# Reshaping a minibinder against beta-lactamase

The target is beta-lactamase: MKKNKFRKGNEIMSKLCKANVYKACRNVSISYENGFGVKQDYFKAKELYEKACKGNDYVACFNLGIIYKYGQGIKQDYQKTNEFYKKACDGGHNTACFYYNAQEVK

The starting minibinder is: MKKSKEEREDLRFAALLMAAIDLVQAVKSAIALMKAKKKKKGDDGDEEEEEARIMKKAMKKIVKAYGITSEEELDELEDLFEELFN

This is the structural model for those sequences.
């Protein structure tokens, strides 16, 4: 069973995130979003995606937009959805460009 | 010495875990996008073949990005991916 390894791996990634390794921030966020070795927590995932997105991890920006689109553990906000999709798209994230160009709310 | 070896093992596992997490995200995102495009067009082409193509492409990209060259690490990555992809 690999659950103890996942928890330890997340602890190491959290230390790297505190040291501004933004890829690690994104990966810890994904772990919280999906419950990989941690209890699922969309609000914690959002906080860490925000840090990664500020560090120009455009995958994190896209995922943050998804969280706001569906109101996962926070209040739904289509304006923030579009802001984060645009930032991810401008950074070369093609899926974000697809959703930004198909936006439902202005 | 014992602490140093344990630290290197922990860091190696964390890197493989990061690669596996990135792979899961990339595959799920690309499959979702492919299905959204097919639903919009009403196309019901062979999704299984396209999903296999997406998986192979994502694996190649992640393996290259993380510098995974040993067969042992590749096997471990695949095991982690299968555990997480459910």
């Amino acid at each position: 069973m690999k659950k103890n390894k996942f928890r330890k791996g997340n602890e190491i990634m959290s230390k790297l995130c505190k040291a501004n390794v933004y890829k690690a921030c994104r990966n810890v966020s994904i772990s919280y979003e999906n419950g990989f070795g941690v209890k699922q927590d969309y609000f914690k995932a959002k906080e860490l995606y925000e840090k990664a997105c500020k560090g120009n991890d455009y995958v994190a920006c896209f995922n943050l937009g998804i969280i706001y689109k569906y109101g996962q553990g926070i209040k739904q906000d289509y304006q923030k959805t579009n802001e984060f999709y645009k930032k991810a798209c401008d950074g070369g994230h093609n899926t974000a460009c697809f959703y930004y160009n198909a936006q439902e709310v202005k | 010495m014992k602490k140093s070896k344990e630290e290197r093992e922990d860091l190696r596992f964390a890197a493989l875990l990061m690669a596996a997490i990135d792979l899961v995200q990339a595959v799920k995102s690309a499959i979702a996008l492919m299905k959204a495009k097919k639903k919009k067009k009403g196309d019901d082409g062979d999704e299984e073949e396209e999903e296999a193509r997406i998986m192979k492409k994502a694996m190649k990209k992640i393996v290259k990005a993380y510098g995974i060259t040993s067969e042992e690490e590749l096997d471990e990555l695949e095991d982690l991916f299968e555990e997480l992809f459910n």

Every structure and every effect on binding here is a computer prediction, and none has been measured.

## The middle of the first helix and its surroundings

Gln25→Asn in the binder is worth a look, because it is predicted to improve binding. Both side chains reach from the first helix to rest against target Ile30 and hydrogen-bond to target Asn63. Asparagine is one carbon shorter and may let the helix settle closer, which would fit the new contact between binder Val24 and target Phe36. This variant becomes the parent sequence, the design that later replacements are made in and compared with until another improves on it.

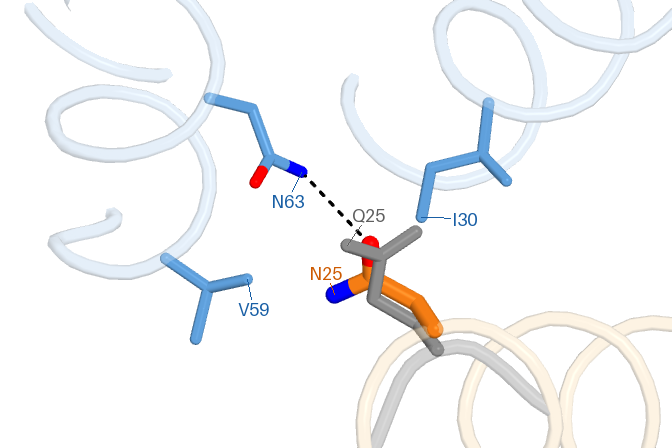
Gln25→Asn beside target Ile30, Val59 and Asn63, with the old side chain gray, the new one orange and target residues blue. Here and below, any dashes link polar atoms that lie close in one sampled model; the text goes by what most predictions agree on, which may be fewer bonds.

Set against the parent sequence, Ser29→Gln + Ala65→Glu comes out ahead in predicted binding. Ser29 only grazes target Phe62 and Thr95, whereas the longer glutamine lies against Phe62 and hydrogen-bonds to target Asn63. On the binder's second helix, Glu65 forms a salt bridge with target Lys23 where alanine had no lasting contact. Either gain could explain the result, and both replacements are carried forward.

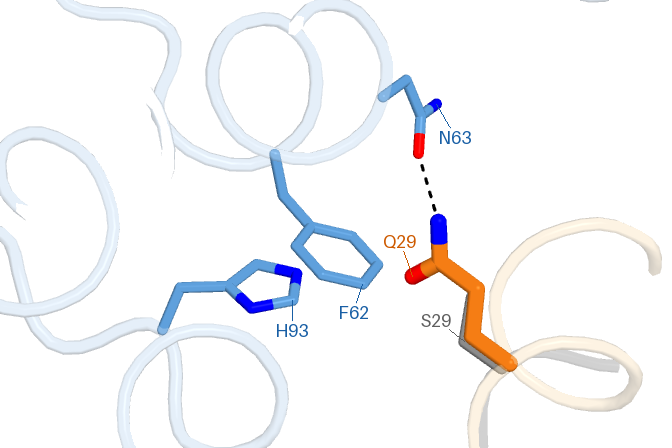
Ser29→Gln with target Phe62, Asn63 and His93.

Were the binder to take on Phe13→Leu + Ile21→Leu + Val24→Ala + Leu33→Arg, the expected result would be a large loss of binding. Leu13 no longer reaches target Phe6, Ala24 gives up target Phe36, and Arg33 trades target Thr95 and Phe98 for Tyr99. Leu21 keeps its neighbors and adds target Phe36. Uncovering the target's aromatic rings is a plausible cost, though no single replacement can be blamed. The parent sequence stays.

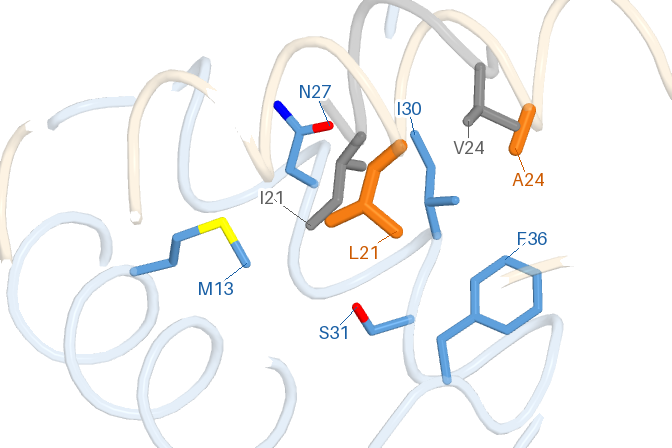
Ile21→Leu and Val24→Ala near target Met13, Asn27, Ile30 and Phe36.

Asp22→Trp + Lys28→Tyr leaves the binder's predicted hold on the target far looser. In the parent sequence, Asp22 forms a salt bridge with target Arg26, and Lys28 brushes target Asn34. Bulky rings may fit poorly beside these polar residues, but the variant cannot be placed reliably on the target, so its contacts are unknown.

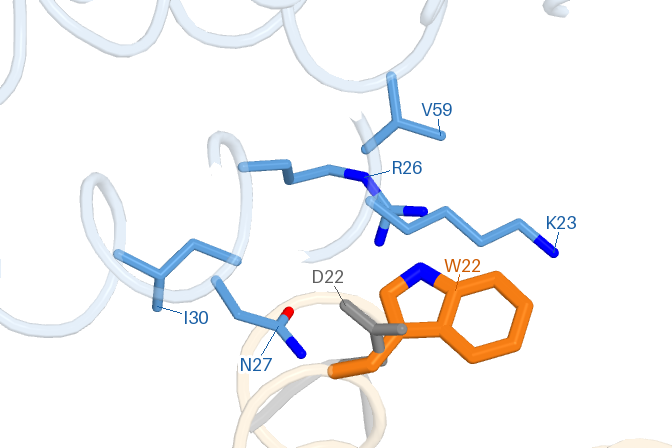
Asp22→Trp with target Lys23, Arg26, Asn27 and Ile30.

The prediction for Leu17→Val + Met18→Leu + Leu33→Phe + Glu83→Gln is severely impaired binding. The original residues cover a broad stretch of the target: Leu17 sits on its Phe6, Gly9 and Met13, Met18 on its Met13, Lys23, Ala24 and Asn27, Leu33 on its Thr95 and Phe98, and Glu83 on its Phe6. No dependable bound arrangement emerges for the variant, so the cause stays open.

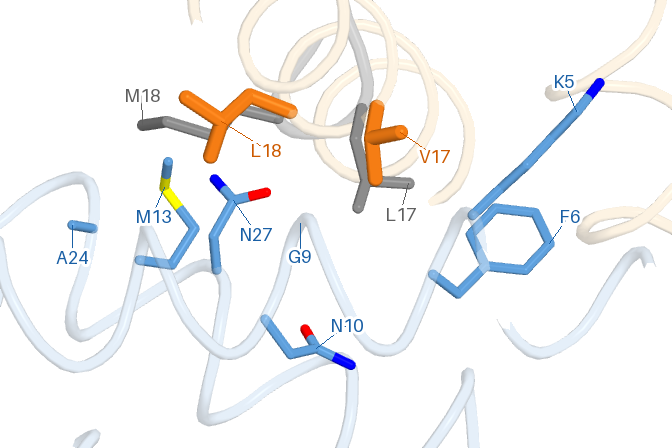
Leu17→Val and Met18→Leu near target Phe6, Gly9, Met13 and Asn27.

## Around target Arg26, Asn27 and Asn63

Asp22→Gln + Glu83→Gln deserves a look, because it weakens computed binding. The salt bridge to target Arg26 becomes a neutral hydrogen bond, and Gln83 moves from target Phe6 to target Met1, bonding to its backbone. Binder Ala36 also picks up target Phe98. Either rearrangement, at 22 or at 83, may contribute to the loss, and neither replacement is kept.

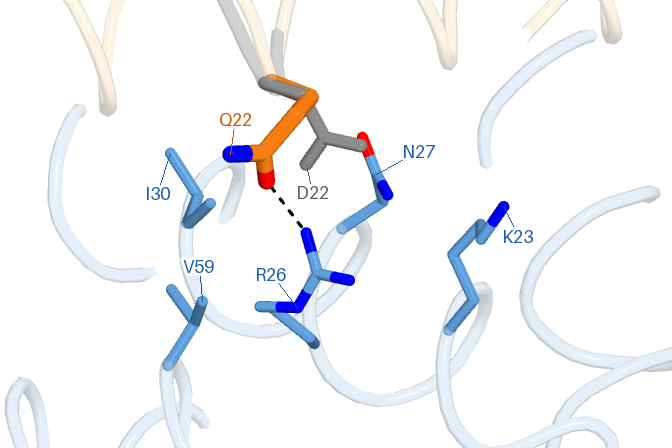
Asp22→Gln with target Lys23, Arg26 and Asn27.

Compared with the parent sequence, Asn25→Leu is predicted to bind far worse. Leucine still touches target Ile30 and Asn63, but it cannot make the hydrogen bond to Asn63. The two side chains are similar in size, so the likely problem is chemistry: a polar group on the target now faces hydrocarbon where it had a partner.

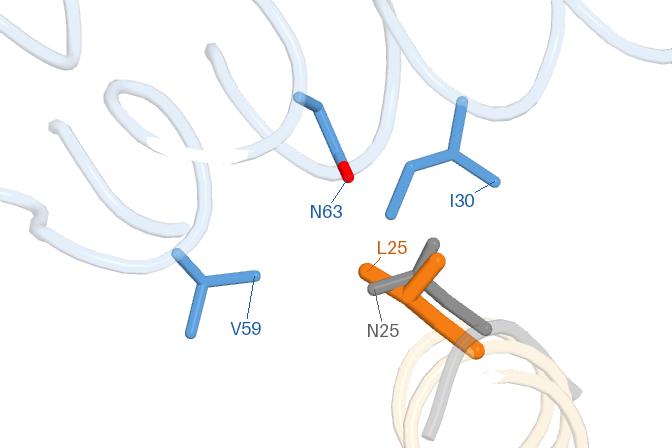
Asn25→Leu with target Ile30, Val59 and Asn63.

If the binder took on Asp22→Glu + Ala32→His, it would be expected to lose binding strength. Glu22 keeps the salt bridge with target Arg26. His32 touches and hydrogen-bonds to target Tyr70, where alanine only skimmed target Tyr99, and binder Ile21 gains target Phe36. These contacts look favorable and do not explain the loss.

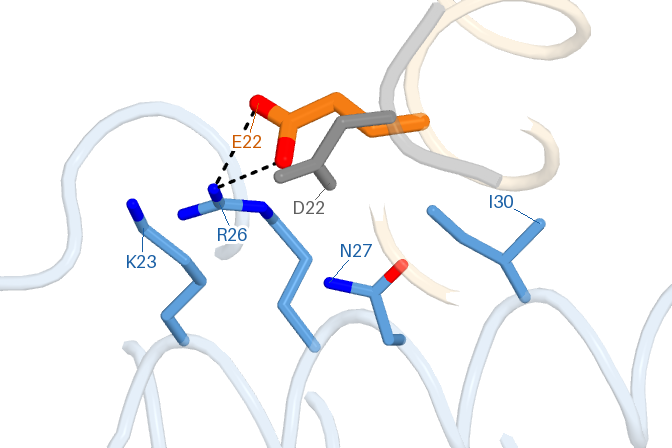
Asp22→Glu with target Lys23, Arg26, Asn27 and Ile30.

Leu11→Val + Met18→Ser + Leu80→Ile + Glu83→Gln leaves the modelled grip much looser than that of the parent sequence. Val11 scarcely reaches target Ile12, which leucine leaned on. Ser18 exchanges methionine's broad contact for hydrogen bonding to target Asn27, and binder Ile21 loses target Met13. Positions 80 and 83 both stay on target Phe6. Thinner nonpolar cover over target Ile12 and Met13 may contribute, but the effects cannot be separated.

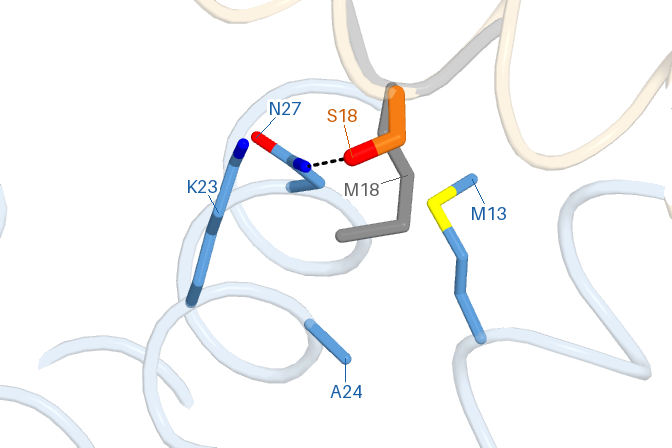
Met18→Ser with target Met13, Lys23, Ala24 and Asn27.

For Asn25→Val, the calculation returns impaired binding. Valine keeps contact with target Ile30 but loses the hydrogen bond to target Asn63, and binder Val24 slips off target Phe36. Both nonpolar residues tried at position 25 fall short of asparagine, which suggests that the hydrogen bond matters. Valine may cost less than leucine because it does not press against the unpartnered Asn63.

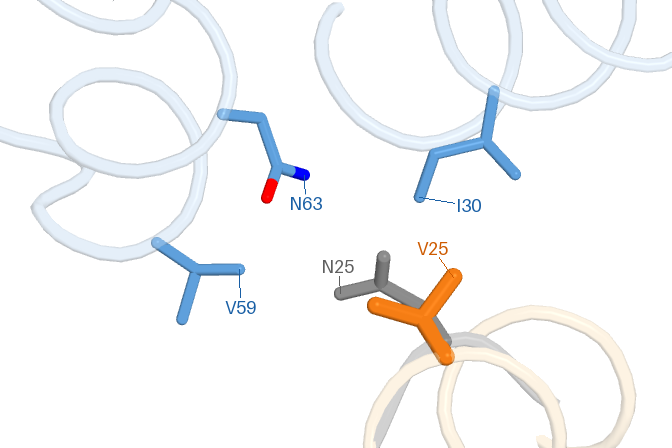
Asn25→Val with target Ile30, Val59 and Asn63.

## From target Phe6 across to Phe62

Leu17→Tyr + Asp22→Asn + Leu33→Thr + Leu80→Trp merits attention, because it sharply reduces predicted binding. Large aromatics replace the leucines at 17 and 80, both of which lie against target Phe6. The charge facing target Arg26 disappears, and the side chain facing target Thr95 and Phe98 shrinks. Crowding near Phe6 is a reasonable guess, but the modelled complex is too uncertain to check it.

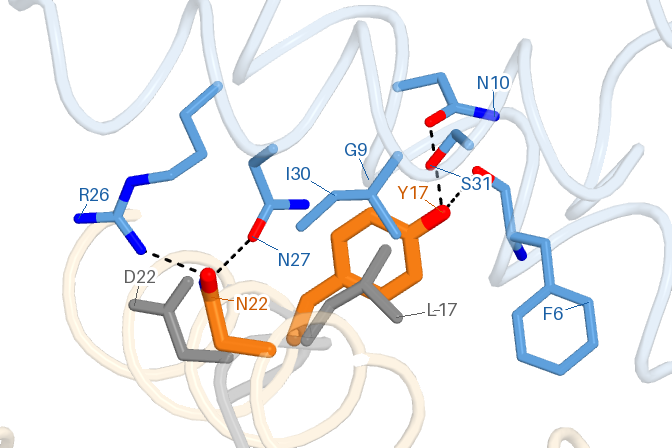
Leu17→Tyr and Asp22→Asn near target Phe6, Gly9, Arg26 and Asn27.

Next to the parent sequence, Ala14→Lys + Leu17→Met is computed to bind far worse. Ala14 normally nestles against target Ile12, and Leu17 fits over target Gly9, between Phe6 and Met13. Such a close, nonpolar fit may have no room for a long charged lysine, or may depend on leucine's branched shape. Again there is no trustworthy placement to settle the question.

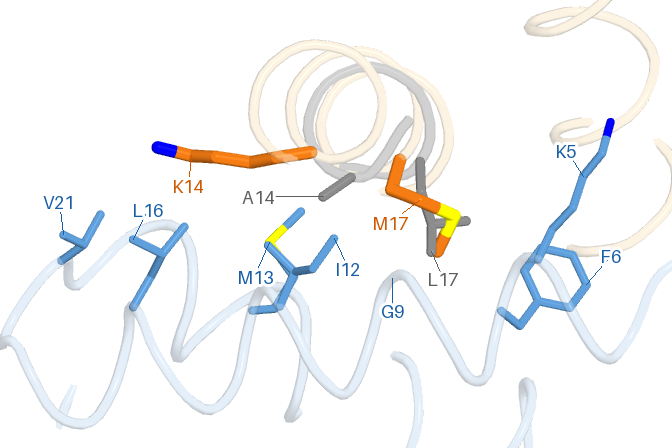
Ala14→Lys and Leu17→Met near target Phe6, Gly9, Ile12 and Met13.

Were the binder to adopt Met18→Ala + Gln29→His, the predicted result would be improved binding. Histidine does what glutamine did, lying against target Phe62 and hydrogen-bonding to target Asn63. Ala18 gives up most of methionine's reach, just grazing target Met13 and Asn27, and binder Ile21 loses Met13. The contacts do not explain the gain, though a large side chain at 18 appears unnecessary. Both replacements enter the parent sequence.

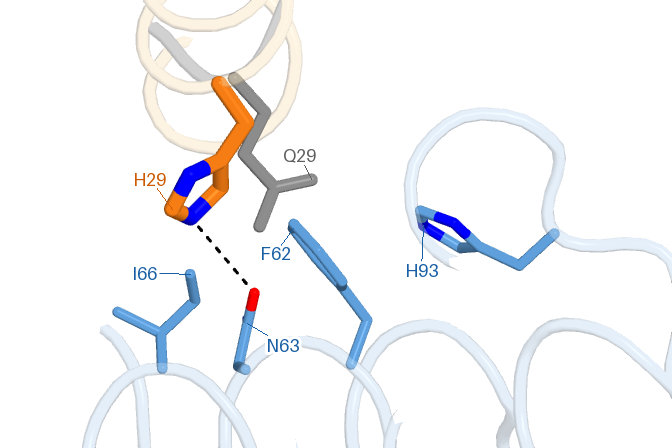
Gln29→His with target Phe62, Asn63, Ile66 and His93.

Leu11→Phe + Phe13→Ile + Tyr66→Glu + Leu80→Ile leaves the expected hold looser than that of the new parent sequence. Phe11 stays on target Ile12 and Ile80 on target Phe6, but Ile13 loses Phe6 and hardly meets target Lys5. Glu66 largely lets go of target Lys23, whose salt bridge shifts from binder Glu65 to binder Asp22. The missing aromatic surfaces at 13 and 66 are plausible causes, and the variant is set aside.

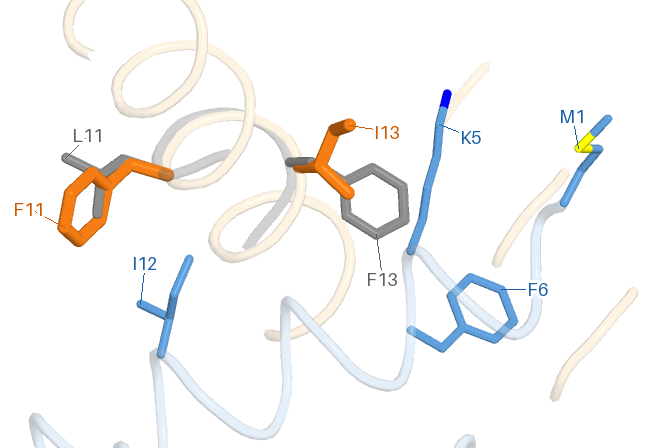
Leu11→Phe and Phe13→Ile near target Met1, Lys5, Phe6 and Ile12.

## Toward target Phe98 and Tyr99

The prediction for Lys28→Arg + His29→Gln + Ala36→Asp + Lys40→Met is improved binding. Arg28 keeps the hydrogen bond that lysine now makes to target Asn34, and the restored Gln29 holds on to target Phe62 and Asn63. The new contacts come from positions that had no lasting partner: Asp36 touches and hydrogen-bonds to target Tyr99, and Met40 lies against target Phe98. A carboxylate suits a tyrosine hydroxyl and a flexible methionine suits a phenyl ring, so the longer interface may explain the gain. All four replacements join the parent sequence.

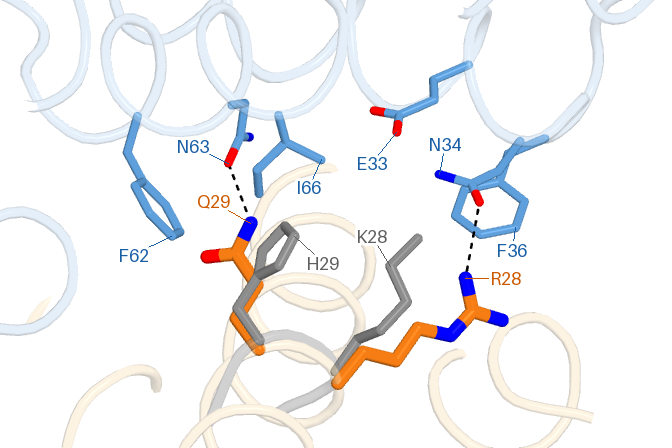
Lys28→Arg and His29→Gln near target Asn34, Phe36, Phe62 and Asn63.

Leu33→Ala is worth examining, because it leaves predicted binding about the same. Leucine touches target Thr95, Phe98 and Tyr99, while alanine retains only Tyr99. The lost contacts seem to add little, perhaps because binder Lys37 and Met40 also cover Phe98. The parent sequence keeps Leu33.

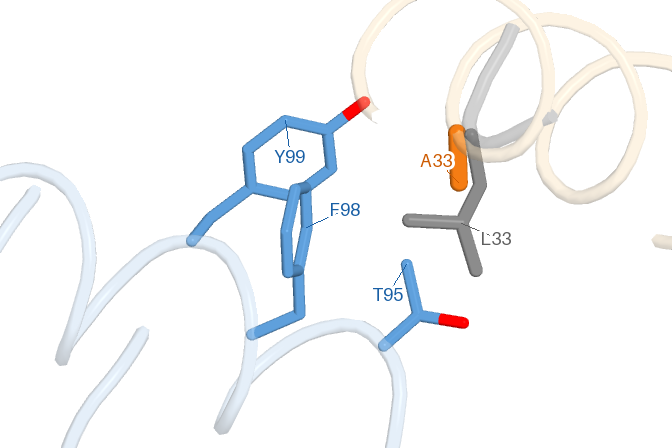
Leu33→Ala with target Thr95, Phe98 and Tyr99.

## Beside target Arg26, Phe36 and Phe6

Against the parent sequence, Asp22→Ser + Val24→Thr comes out roughly level in computed binding. Ser22 replaces the salt bridge with hydrogen bonds to target Arg26 and Asn27, and Thr24, shaped much like valine, stays against target Phe36. Binder Ile21 regains target Met13, and binder Tyr66 hydrogen-bonds to target Asn27. The salt bridge therefore looks replaceable, at least when other contacts form. Neither replacement is carried forward.

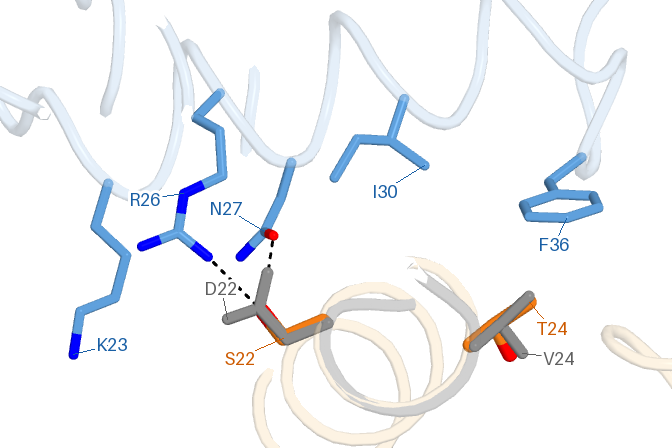
Asp22→Ser and Val24→Thr near target Arg26, Asn27, Ile30 and Phe36.

If the binder took on Lys2→Asn + Glu83→Val, essentially no change in binding would be expected. Binder position 2 lies in a loop and makes no lasting target contact with either residue. On the third helix, Val83 rests against target Phe6 as glutamate did, which suggests that this contact needs no charge. The parent sequence stays as it is.

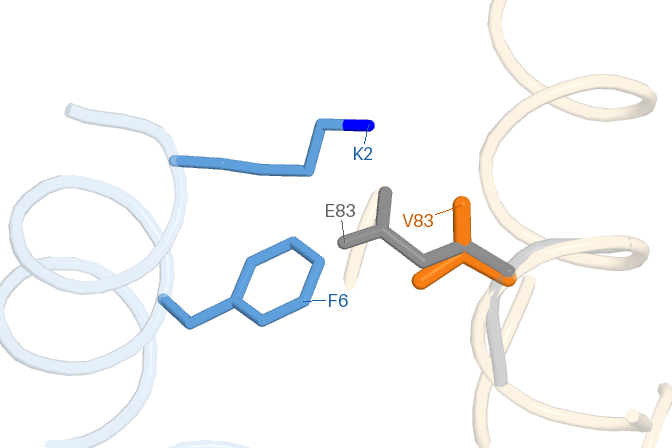
Glu83→Val with target Lys2 and Phe6.

## The whole interface

The best design overall carries Met18→Ala + Gln25→Asn + Lys28→Arg + Ser29→Gln + Ala36→Asp + Lys40→Met + Ala65→Glu. It is predicted to bind far better than the starting minibinder, with a confidently modelled interface.

Its sequence is: MKKSKEEREDLRFAALLAAAIDLVNAVRQAIALMKDKKKMKGDDGDEEEEEARIMKKAMKKIVKEYGITSEEELDELEDLFEELFN

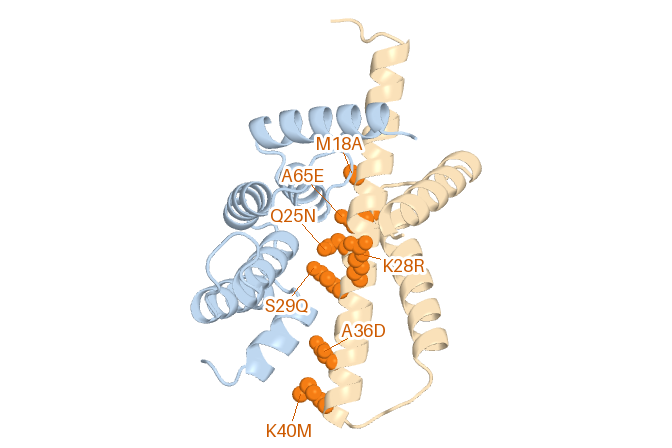
The final complex, with the target pale blue, the binder pale orange and side chains that differ from the start as orange spheres.

The predictions favor a long first helix with a polar center and largely nonpolar contacts on either side. The clearest preference is for asparagine at binder position 25, where a short amide meets target Ile30 and hydrogen-bonds to target Asn63. Glutamine or histidine at 29 can share that partner while covering target Phe62.

On one side, the favored designs keep a small Ala14 and nonpolar Leu11, Phe13, Leu17, Leu80 and Leu84 around target Phe6, Gly9, Ile12 and Met13, with Ile21 and Val24 continuing over target Ile30 and Phe36. On the other, binder Asp36 and Met40 reach target Tyr99 and Phe98. From the second helix, Glu65 and Tyr66 give target Lys23 an opposite charge and a ring to lie against. Support for these choices comes from combined replacements or modelled contacts alone, so it is less direct.

There is some latitude in the binder: alanine is tolerated at 18 and 33, Ser22 together with Thr24, and valine at 83. The predictions argue against nonpolar residues at 25. More tentatively, they also disfavor bulky aromatics at 17, 22, 28 or 80, a long charged residue at 14, and giving up Phe13 or Leu17.